Scientist: The target is the SH2 domain of the fruit fly tyrosine-protein kinase Btk, and the binder is an antibody Fv.

Target sequence: WYVGDMSRQRAESLLKQGDKEGCFVVRKSSTKGLYTLSLHTKVPQSHVKHYHIKQNARCEYYLSEKHCCETIPDLINYHRHNSGGLACRLKSSP

Starting design, heavy and light chains: VH: QVQLVQSGAEVKKPGSSVKVSCKASGGIFSLIPISWVRQAPGQGLEWMGGILPTTGKANYAQKFQGRVTITADESTSTAYMELSSLRSEDTAVYYCARGGEYGSGRSFLYWGRGTLVTVSS VL: DIQMTQSPSTLSASVGDRVTITCRASEGIDVEVAWYQQKPGKAPKLLIYKDDNLQSGVPSRFSGSRSGTEFTLTISSLQPDDFATYYCQQQRGYIFTFGGGTKVEIK

The two are predicted to dock like this:
Amino acid sequence: WYVGDMSRQRAESLLKQGDKEGCFVVRKSSTKGLYTLSLHTKVPQSHVKHYHIKQNARCEYYLSEKHCCETIPDLINYHRHNSGGLACRLKSSP
Amino acid sequence: QVQLVQSGAEVKKPGSSVKVSCKASGGIFSLIPISWVRQAPGQGLEWMGGILPTTGKANYAQKFQGRVTITADESTSTAYMELSSLRSEDTAVYYCARGGEYGSGRSFLYWGRGTLVTVSS
Amino acid sequence: DIQMTQSPSTLSASVGDRVTITCRASEGIDVEVAWYQQKPGKAPKLLIYKDDNLQSGVPSRFSGSRSGTEFTLTISSLQPDDFATYYCQQQRGYIFTFGGGTKVEIK
């Protein structure tokens, strides 16, 4: 699910082509040193949402301040089971 | 699961530098920090520094700041540690190590076998 | 960098003994500690992470505990395989420090 330097536009195309609720990738953000989660949802209609993965002063990653993880893989695994402010749970990757 | 394969032993002269490699297989290389730890003969473990491969951001122990450079190459899943201005007291086994992707935090779950660097005239 | 003071540096014990090894962090509110075992010629092996969590595959006779800035590794009943050198390690963010080590020797 990690796609590195993939552009926002290419991530949107890839996820829309797959046409699956909860399909996602993680890519490098245009903001240096940060990451973006791109997530396909069909509610209210098929579109891709982009979420900045943030980091706190303890160098922990989060999408919501209610749950921080020491690694991005662990954060992704948490959000497979908890939408936590995302449009839906993380289900699959291309 | 995750395996860390280090480059072979090296013999160096004082004042030179050494670059040790650590190739990772299994897991997600880019998103997990990898660290370098050394152990001089009969001595304890010393953390030298680490890097997050995807950002290229390295952190160093104060003792090694200015002499050590840690880099990573995402395309080959390989981390590097370069130590410059070598002295005889830099003779040690140099390990790469990293944490697990889940559960164990940043504690060093996976270790390379070590690379002996000998500094002698 | 946080300093880790590990004691004792050497410990002589017999099979079946209860063994206790201590580390103290120089500052401590947000420090987490791991414990490693190392045998001669081998890389260290993770035993305990996040103060008191037993790593998968590690015998239950190993345990970790914390009181303020003082951290303890306990072996409830020492076995022949446990004669080794033990290291504590602190973590804060991406910065790590090892203790000086404790060599556990046969009496």

Residues are counted straight along each chain. The structures, and the direction of every binding change, come from computation, and no measurement has confirmed them.

The first candidate carries two changes, heavy R106K and light K50S. Heavy Arg106, in CDR-H3, hydrogen-bonds to the backbone of target Cys59 and contacts target Glu70. Light Lys50, in CDR-L2, forms a salt bridge with the same Glu70. How does the pair change affinity for the target?

Colleague: It probably lowers it, so the starting design stays the baseline. Neither new side chain settles into a reliable modelled position, so no replacement contacts can be read. A likely reason is that serine has no charge to offer target Glu70, but the two changes come together and the loss can't be assigned to either.

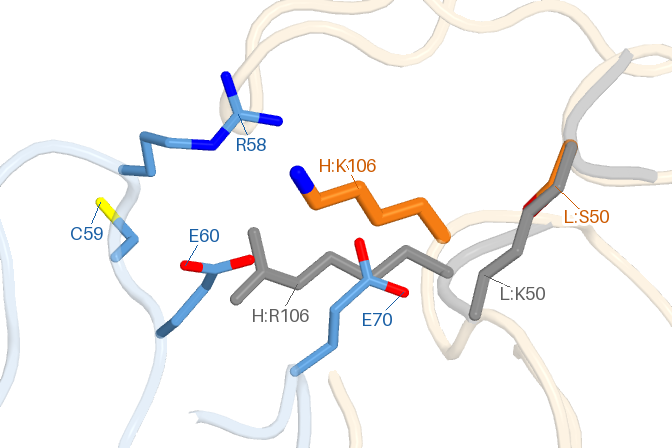
Heavy R106K and light K50S laid onto the earlier design's pose, old side chains gray and new ones orange, with target Arg58, Cys59, Glu60 and Glu70 in blue. Dashes in these pictures mark polar contacts in a single prediction; the discussion ignores those that don't recur across predictions.

Scientist: Next is light Q91V, in CDR-L3. Light Gln91 hydrogen-bonds to target Glu70. What is the expected binding outcome relative to the baseline?

Colleague: Likely comparable, so the baseline doesn't move. Val91 can't make that side-chain hydrogen bond, and the model shows it holding no steady contact with the target. The bond was perhaps worth little here, since heavy Arg106 and light Lys50 also engage Glu70 in the baseline.

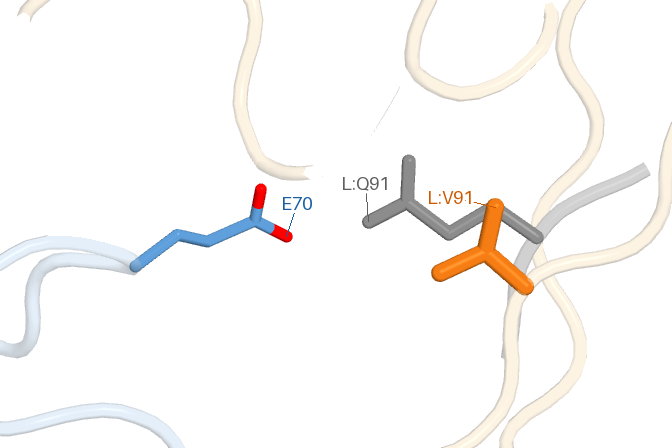
Light Q91V beside target Glu70.

Scientist: Suppose heavy T55K is introduced. Heavy Thr55, in CDR-H2, only grazes target Gly33 and Tyr35. What happens to binding?

Colleague: Probably little change at all, and the baseline stands. Lys55 does reach a new partner, with a modelled hydrogen bond to target Gln55. Perhaps holding a long, flexible lysine in place costs about as much as that bond returns.

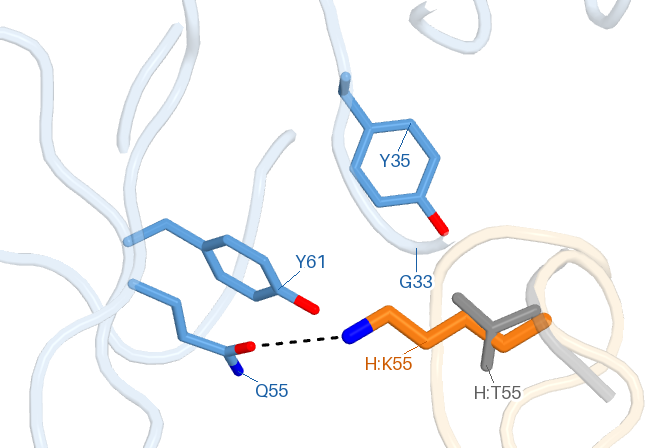
Heavy T55K with target Gly33, Tyr35, Gln55 and Tyr61.

Scientist: This candidate pairs heavy T55G with heavy R106H. Thr55 still has only its slight contact, while Arg106 still bonds to the Cys59 backbone and lies against Glu70. How does the pair change affinity?

Colleague: It probably raises it, and both changes enter the baseline. Gly55 has no steady contact. His106 packs on target Cys59 and Glu70, and its side chain hydrogen-bonds to the backbone of both and to the Glu70 side chain. Elsewhere, the salt bridge between heavy Glu74 and target Lys28 drops out of the model. Histidine's compact ring can both pack and hydrogen-bond, which may suit this spot, but nothing here separates its effect from that of Gly55.

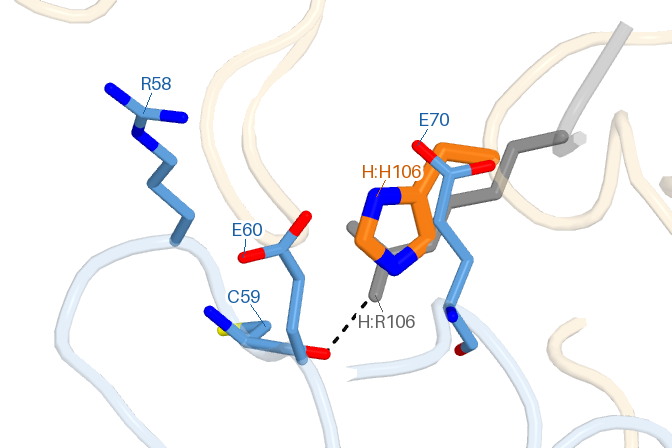
Heavy R106H with target Arg58, Cys59, Glu60 and Glu70.

Scientist: Now two light-chain changes, D30A in CDR-L1 and G93N in CDR-L3. Light Asp30 packs on target Arg58 and forms a salt bridge with it. Light Gly93 sits at the edge of contact with Arg58 and Cys59. What is the expected outcome against the new baseline?

Colleague: Likely impaired, and by a large margin, so neither change is kept. The model places neither new side chain with confidence. Alanine has no charge to pair with Arg58, which probably hurts, though Asn93 may share the blame.

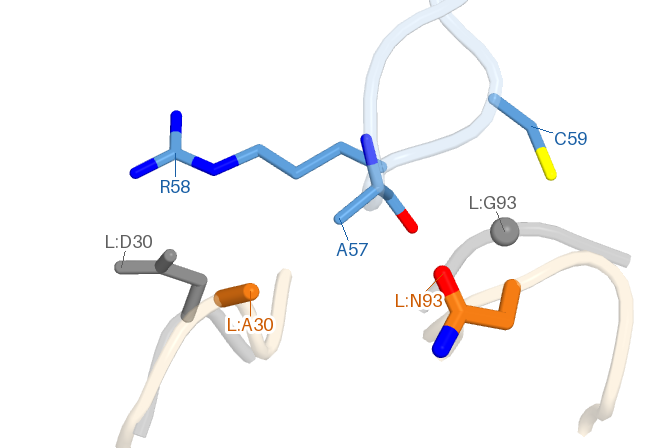
Light D30A and G93N laid onto the earlier design's pose, with target Ala57, Arg58 and Cys59.

Scientist: Suppose heavy I28Y is introduced in CDR-H1. Heavy Ile28 packs on target Trp1 and Pro73. What happens to binding?

Colleague: Probably little change, so Ile28 stays in the baseline. Tyr28 packs on the same two residues. Small shifts appear around it: heavy Glu74 regains its salt bridge with Lys28, while heavy Ile32 loses its packing on Pro73. Trp1 and Pro73 offer a greasy surface that either an aliphatic or an aromatic side chain can probably cover.

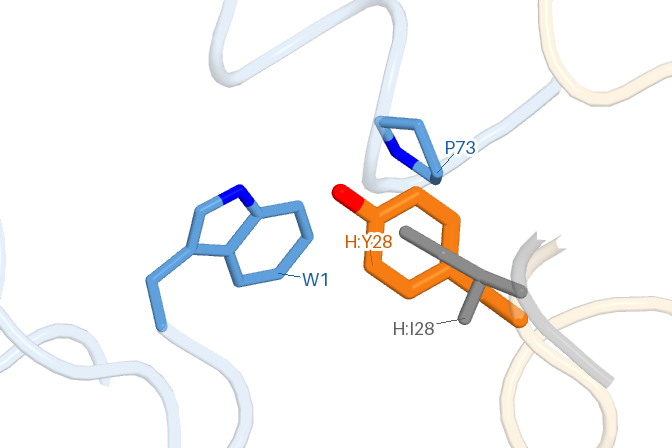
Heavy I28Y with target Trp1 and Pro73.

Scientist: Heavy L31T is also in CDR-H1. Heavy Leu31 packs against five target residues: Trp1, Tyr2, Tyr35, Ile72 and Pro73. How does this change affect affinity?

Colleague: It probably lowers it a great deal, and the baseline keeps Leu31. The model finds no dependable placement for Thr31. Threonine is shorter and more polar, so it likely fills this largely hydrophobic patch poorly.

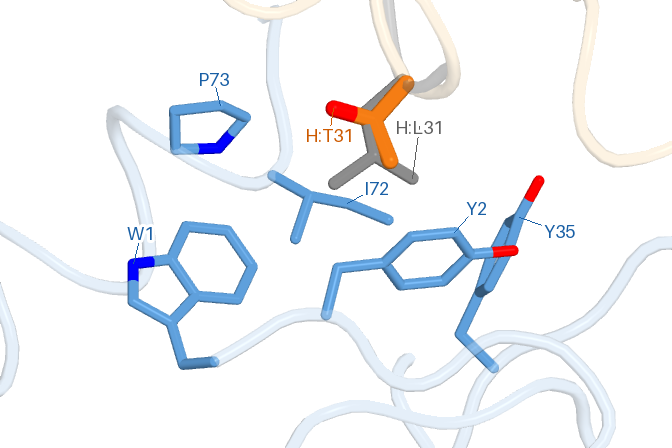
Heavy L31T laid onto the earlier design's pose, with target Trp1, Tyr2, Tyr35, Ile72 and Pro73.

Scientist: Turning to CDR-H2, heavy T54F. Heavy Thr54 hydrogen-bonds to target Tyr2, packs on Tyr2 and Tyr35, and makes a backbone hydrogen bond to Lys28. What is the expected outcome relative to the baseline?

Colleague: Likely impaired, so the change is dropped. Phe54 packs on target Lys28, Gly33, Leu34 and Tyr35, but both of the hydrogen bonds Thr54 made are gone. Heavy His106 also loses its contacts with Cys59. More packing doesn't seem to repay the lost polar contacts.

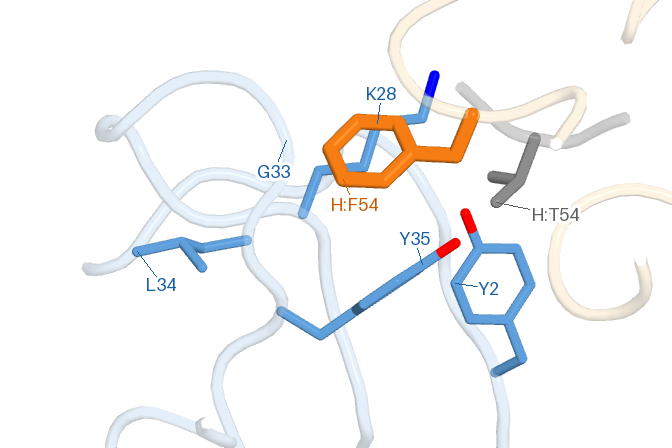
Heavy T54F with target Tyr2, Lys28, Gly33, Leu34 and Tyr35.

Scientist: Suppose the same Thr54, with the same contacts, becomes isoleucine: heavy T54I. What happens to binding?

Colleague: It would probably weaken, and Thr54 remains. No trustworthy position emerges for Ile54, so its contacts can't be listed. Like phenylalanine, isoleucine has no polar group in its side chain to replace threonine's hydroxyl, which is a plausible reason for the loss.

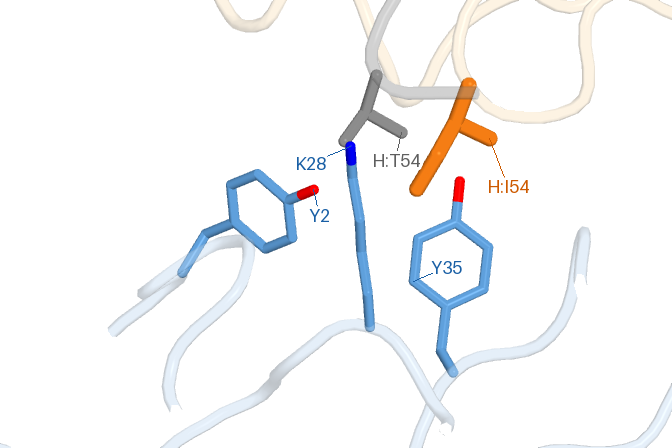
Heavy T54I with target Tyr2, Lys28 and Tyr35.

Scientist: Back to CDR-L1, with light D30Y on its own. Asp30 still packs on target Arg58 and pairs with its charge. How does the change affect affinity?

Colleague: It probably lowers it, so Asp30 stays. Tyr30 still packs on Arg58, but the salt bridge is gone. Light Lys50 gains one with Glu70, while heavy Ile28 and Leu31 lose their contact with Pro73. The missing negative charge is the likeliest reason, and it would fit the alanine candidate too.

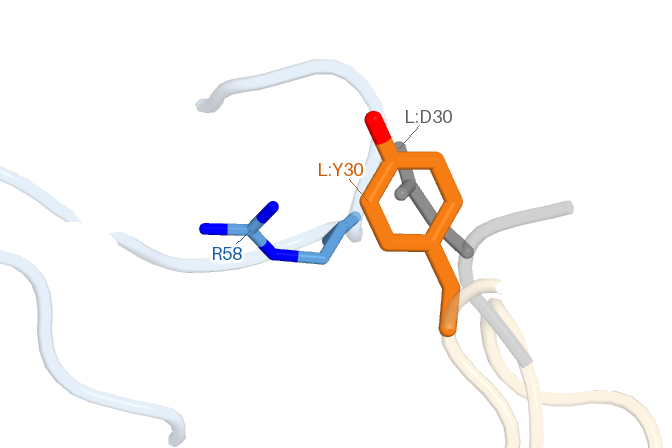
Light D30Y with target Arg58.

Scientist: Here heavy T54D comes with heavy E101K. Thr54 has the contacts already described, to target Tyr2, Lys28 and Tyr35. Heavy Glu101, in CDR-H3, makes a backbone hydrogen bond to target Thr71. What is the expected outcome against the baseline?

Colleague: Likely comparable, so neither change is carried forward. Asp54 hydrogen-bonds to Tyr2 and Tyr35 and forms a salt bridge with Lys28. Lys101 keeps the backbone bond to Thr71 and packs on Pro73. Heavy Ile32, though, loses its packing on Thr71 and Pro73. The contacts don't explain why the new salt bridge brings no predicted gain, and one change could be masking the other.

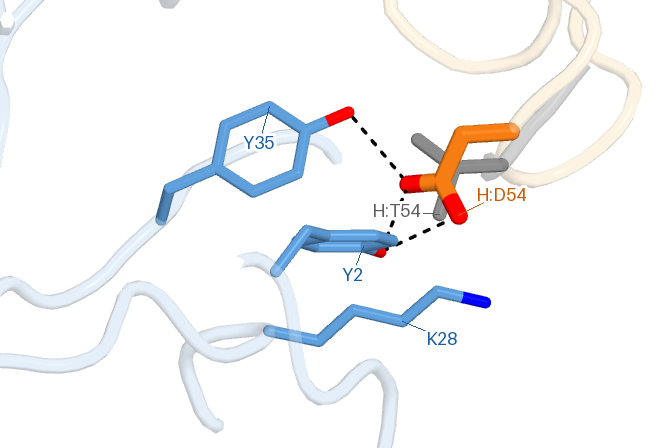
Heavy T54D with target Tyr2, Lys28 and Tyr35.

Scientist: Suppose heavy T54S is introduced instead, starting from the same Thr54 contacts. What happens to binding?

Colleague: It would likely improve, and Ser54 joins the baseline. It keeps the backbone hydrogen bond to Lys28, and its side chain now bonds to Tyr35 rather than Tyr2. Heavy Glu74 regains its salt bridge with Lys28, although the one between light Asp30 and Arg58 is no longer modelled. Serine keeps the hydroxyl and sheds a methyl group, so a small polar side chain probably suits this spot.

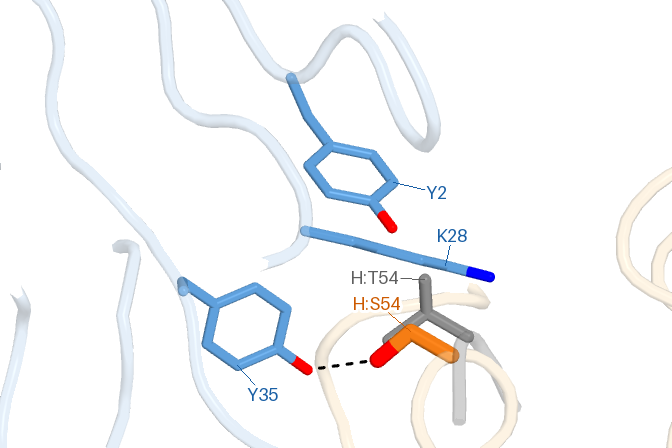
Heavy T54S with target Tyr2, Lys28 and Tyr35.

Scientist: Light K50N revisits CDR-L2 with a single change. Light Lys50 packs on target Glu70 and forms a salt bridge with it. How does this change affinity?

Colleague: It probably lowers it by a large margin, so Lys50 stays. The model can't place Asn50 reliably. Asparagine is polar but uncharged and shorter, so it can't replace the charge pairing with Glu70. That is the likely cause, and it agrees with the earlier serine candidate.

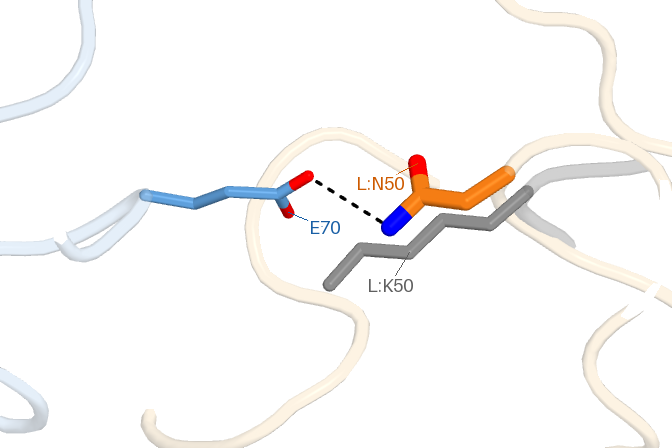
Light K50N with target Glu70.

Scientist: Next is light Y94N, in CDR-L3. Light Tyr94 hydrogen-bonds to target Gln55 and Tyr61 and packs on Cys59. What is the expected outcome relative to the baseline?

Colleague: Likely comparable, and the baseline keeps Tyr94. Asn94 retains only a faint contact with Cys59. Losing that much with no predicted penalty suggests those contacts add little, though the model doesn't show what makes up for them.

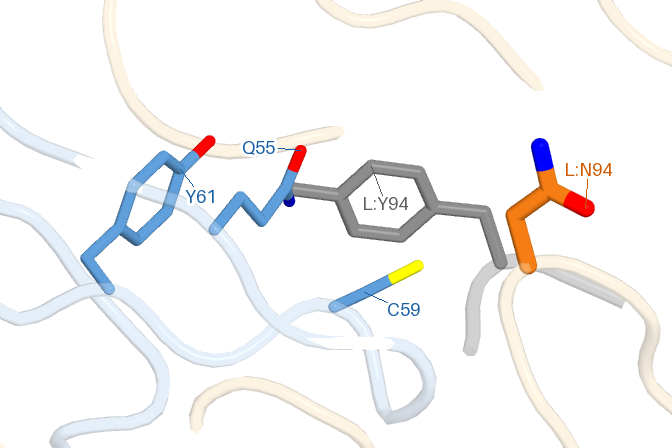
Light Y94N with target Gln55, Cys59 and Tyr61.

Scientist: Suppose heavy L31F and heavy H106K go in together. Leu31 packs on target Trp1, Tyr2, Tyr35, Ile72 and Pro73. His106 packs on Cys59 and Glu70 and hydrogen-bonds to the Glu70 backbone. What happens to binding?

Colleague: It would probably weaken severely, so both are rejected. Neither new side chain gets a confident placement. Phenylalanine is hydrophobic but bulkier than leucine and may not fit, while lysine lacks histidine's ring. The pair can't show which matters more.

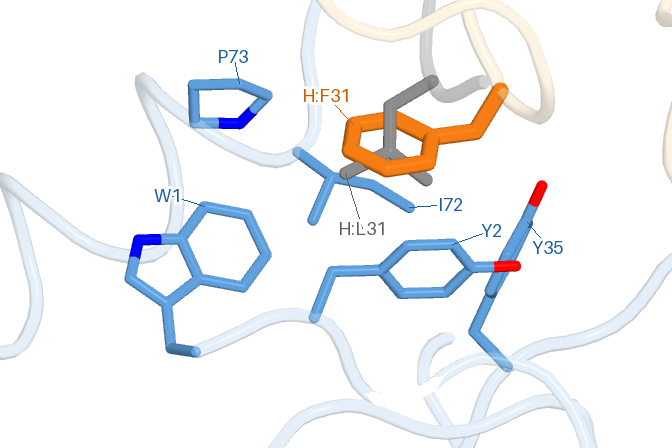
Heavy L31F with target Trp1, Tyr2, Tyr35, Ile72 and Pro73.

Scientist: Light F96Y, in CDR-L3, alters a residue with no steady contact with the target. How does it change affinity?

Colleague: It probably raises it, and Tyr96 enters the baseline. Tyr96 doesn't touch the target steadily either. The salt bridge between light Asp30 and target Arg58 returns to the model, but whether the added hydroxyl causes that is unclear. Direct contacts don't explain this gain.

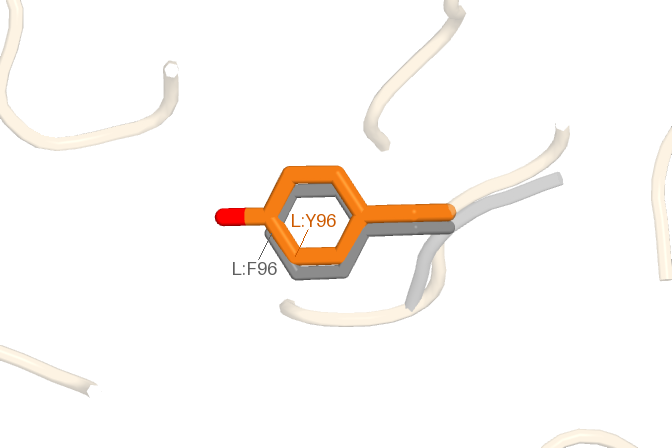
Light F96Y, with no target residue close enough to be drawn.

Scientist: Then heavy G103R, in CDR-H3. Heavy Gly103 makes a backbone hydrogen bond to target Asp74. What is the expected outcome against the baseline?

Colleague: Likely comparable, so Gly103 stays. Arg103 loses that bond and only brushes Glu70. The positive charge evidently finds no firm partner, which may be why it adds nothing.

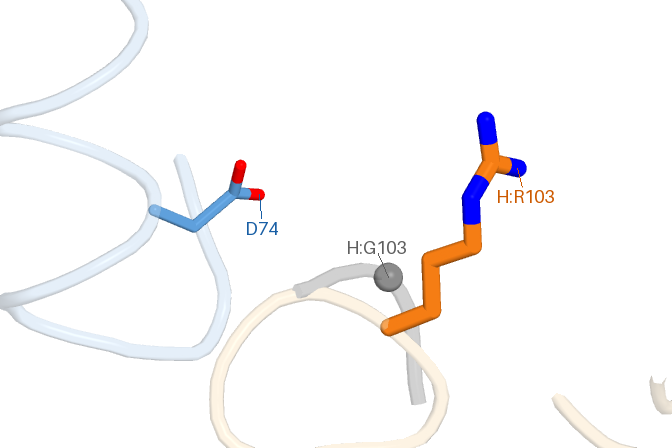
Heavy G103R with target Asp74.

Scientist: Which design is the overall best, then?

Colleague: The baseline as it now stands, with heavy T54S, T55G and R106H and light F96Y. It is predicted to bind far better than the starting design, and confidence in its modelled interface is moderate.

Final design, heavy and light chains: VH: QVQLVQSGAEVKKPGSSVKVSCKASGGIFSLIPISWVRQAPGQGLEWMGGILPSGGKANYAQKFQGRVTITADESTSTAYMELSSLRSEDTAVYYCARGGEYGSGHSFLYWGRGTLVTVSS VL: DIQMTQSPSTLSASVGDRVTITCRASEGIDVEVAWYQQKPGKAPKLLIYKDDNLQSGVPSRFSGSRSGTEFTLTISSLQPDDFATYYCQQQRGYIYTFGGGTKVEIK

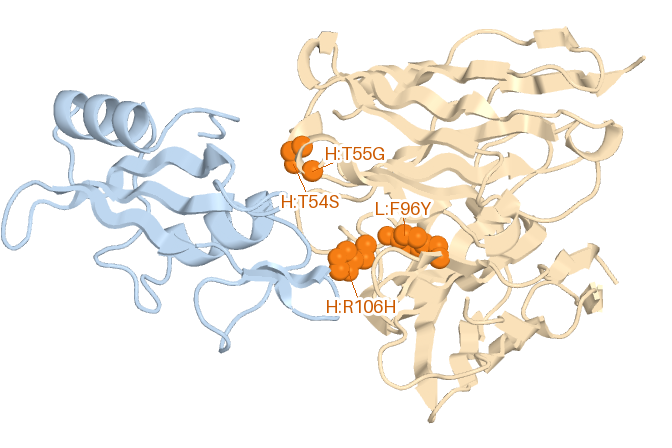
The whole final complex, target pale blue and binder pale orange, with the side chains that differ from the start as orange spheres.

Scientist: What does this target want from a binder?

Colleague: The predictions favor a medium-sized aliphatic residue at heavy 31, where leucine meets Trp1, Tyr2, Tyr35, Ile72 and Pro73. Threonine there is predicted to cost a lot, and phenylalanine did badly too, though alongside H106K. Heavy 28 also faces Trp1 and Pro73 but accepts either isoleucine or tyrosine.

Charge matters at two light-chain positions. Position 50 favors a positive lysine facing Glu70, and position 30 a negative aspartate facing Arg58. Uncharged replacements are best avoided at both.

Heavy 54, near Lys28 and Tyr35, favors a small side chain with a hydroxyl. Serine is predicted to beat threonine, and bulky hydrophobic residues look unfavorable. Aspartate seems tolerated, though it was tried only with E101K.

At heavy 106, histidine is the favored choice beside Cys59 and Glu70, with some doubt: it arrived with T55G, and lysine failed only in company with other changes.

Light 91 and 94 and heavy 55 and 103 look forgiving, so a new contact there, or a lost one, may count for little. Light 96 favors tyrosine for reasons the contacts don't reveal, a reminder that a residue needn't touch the target to matter.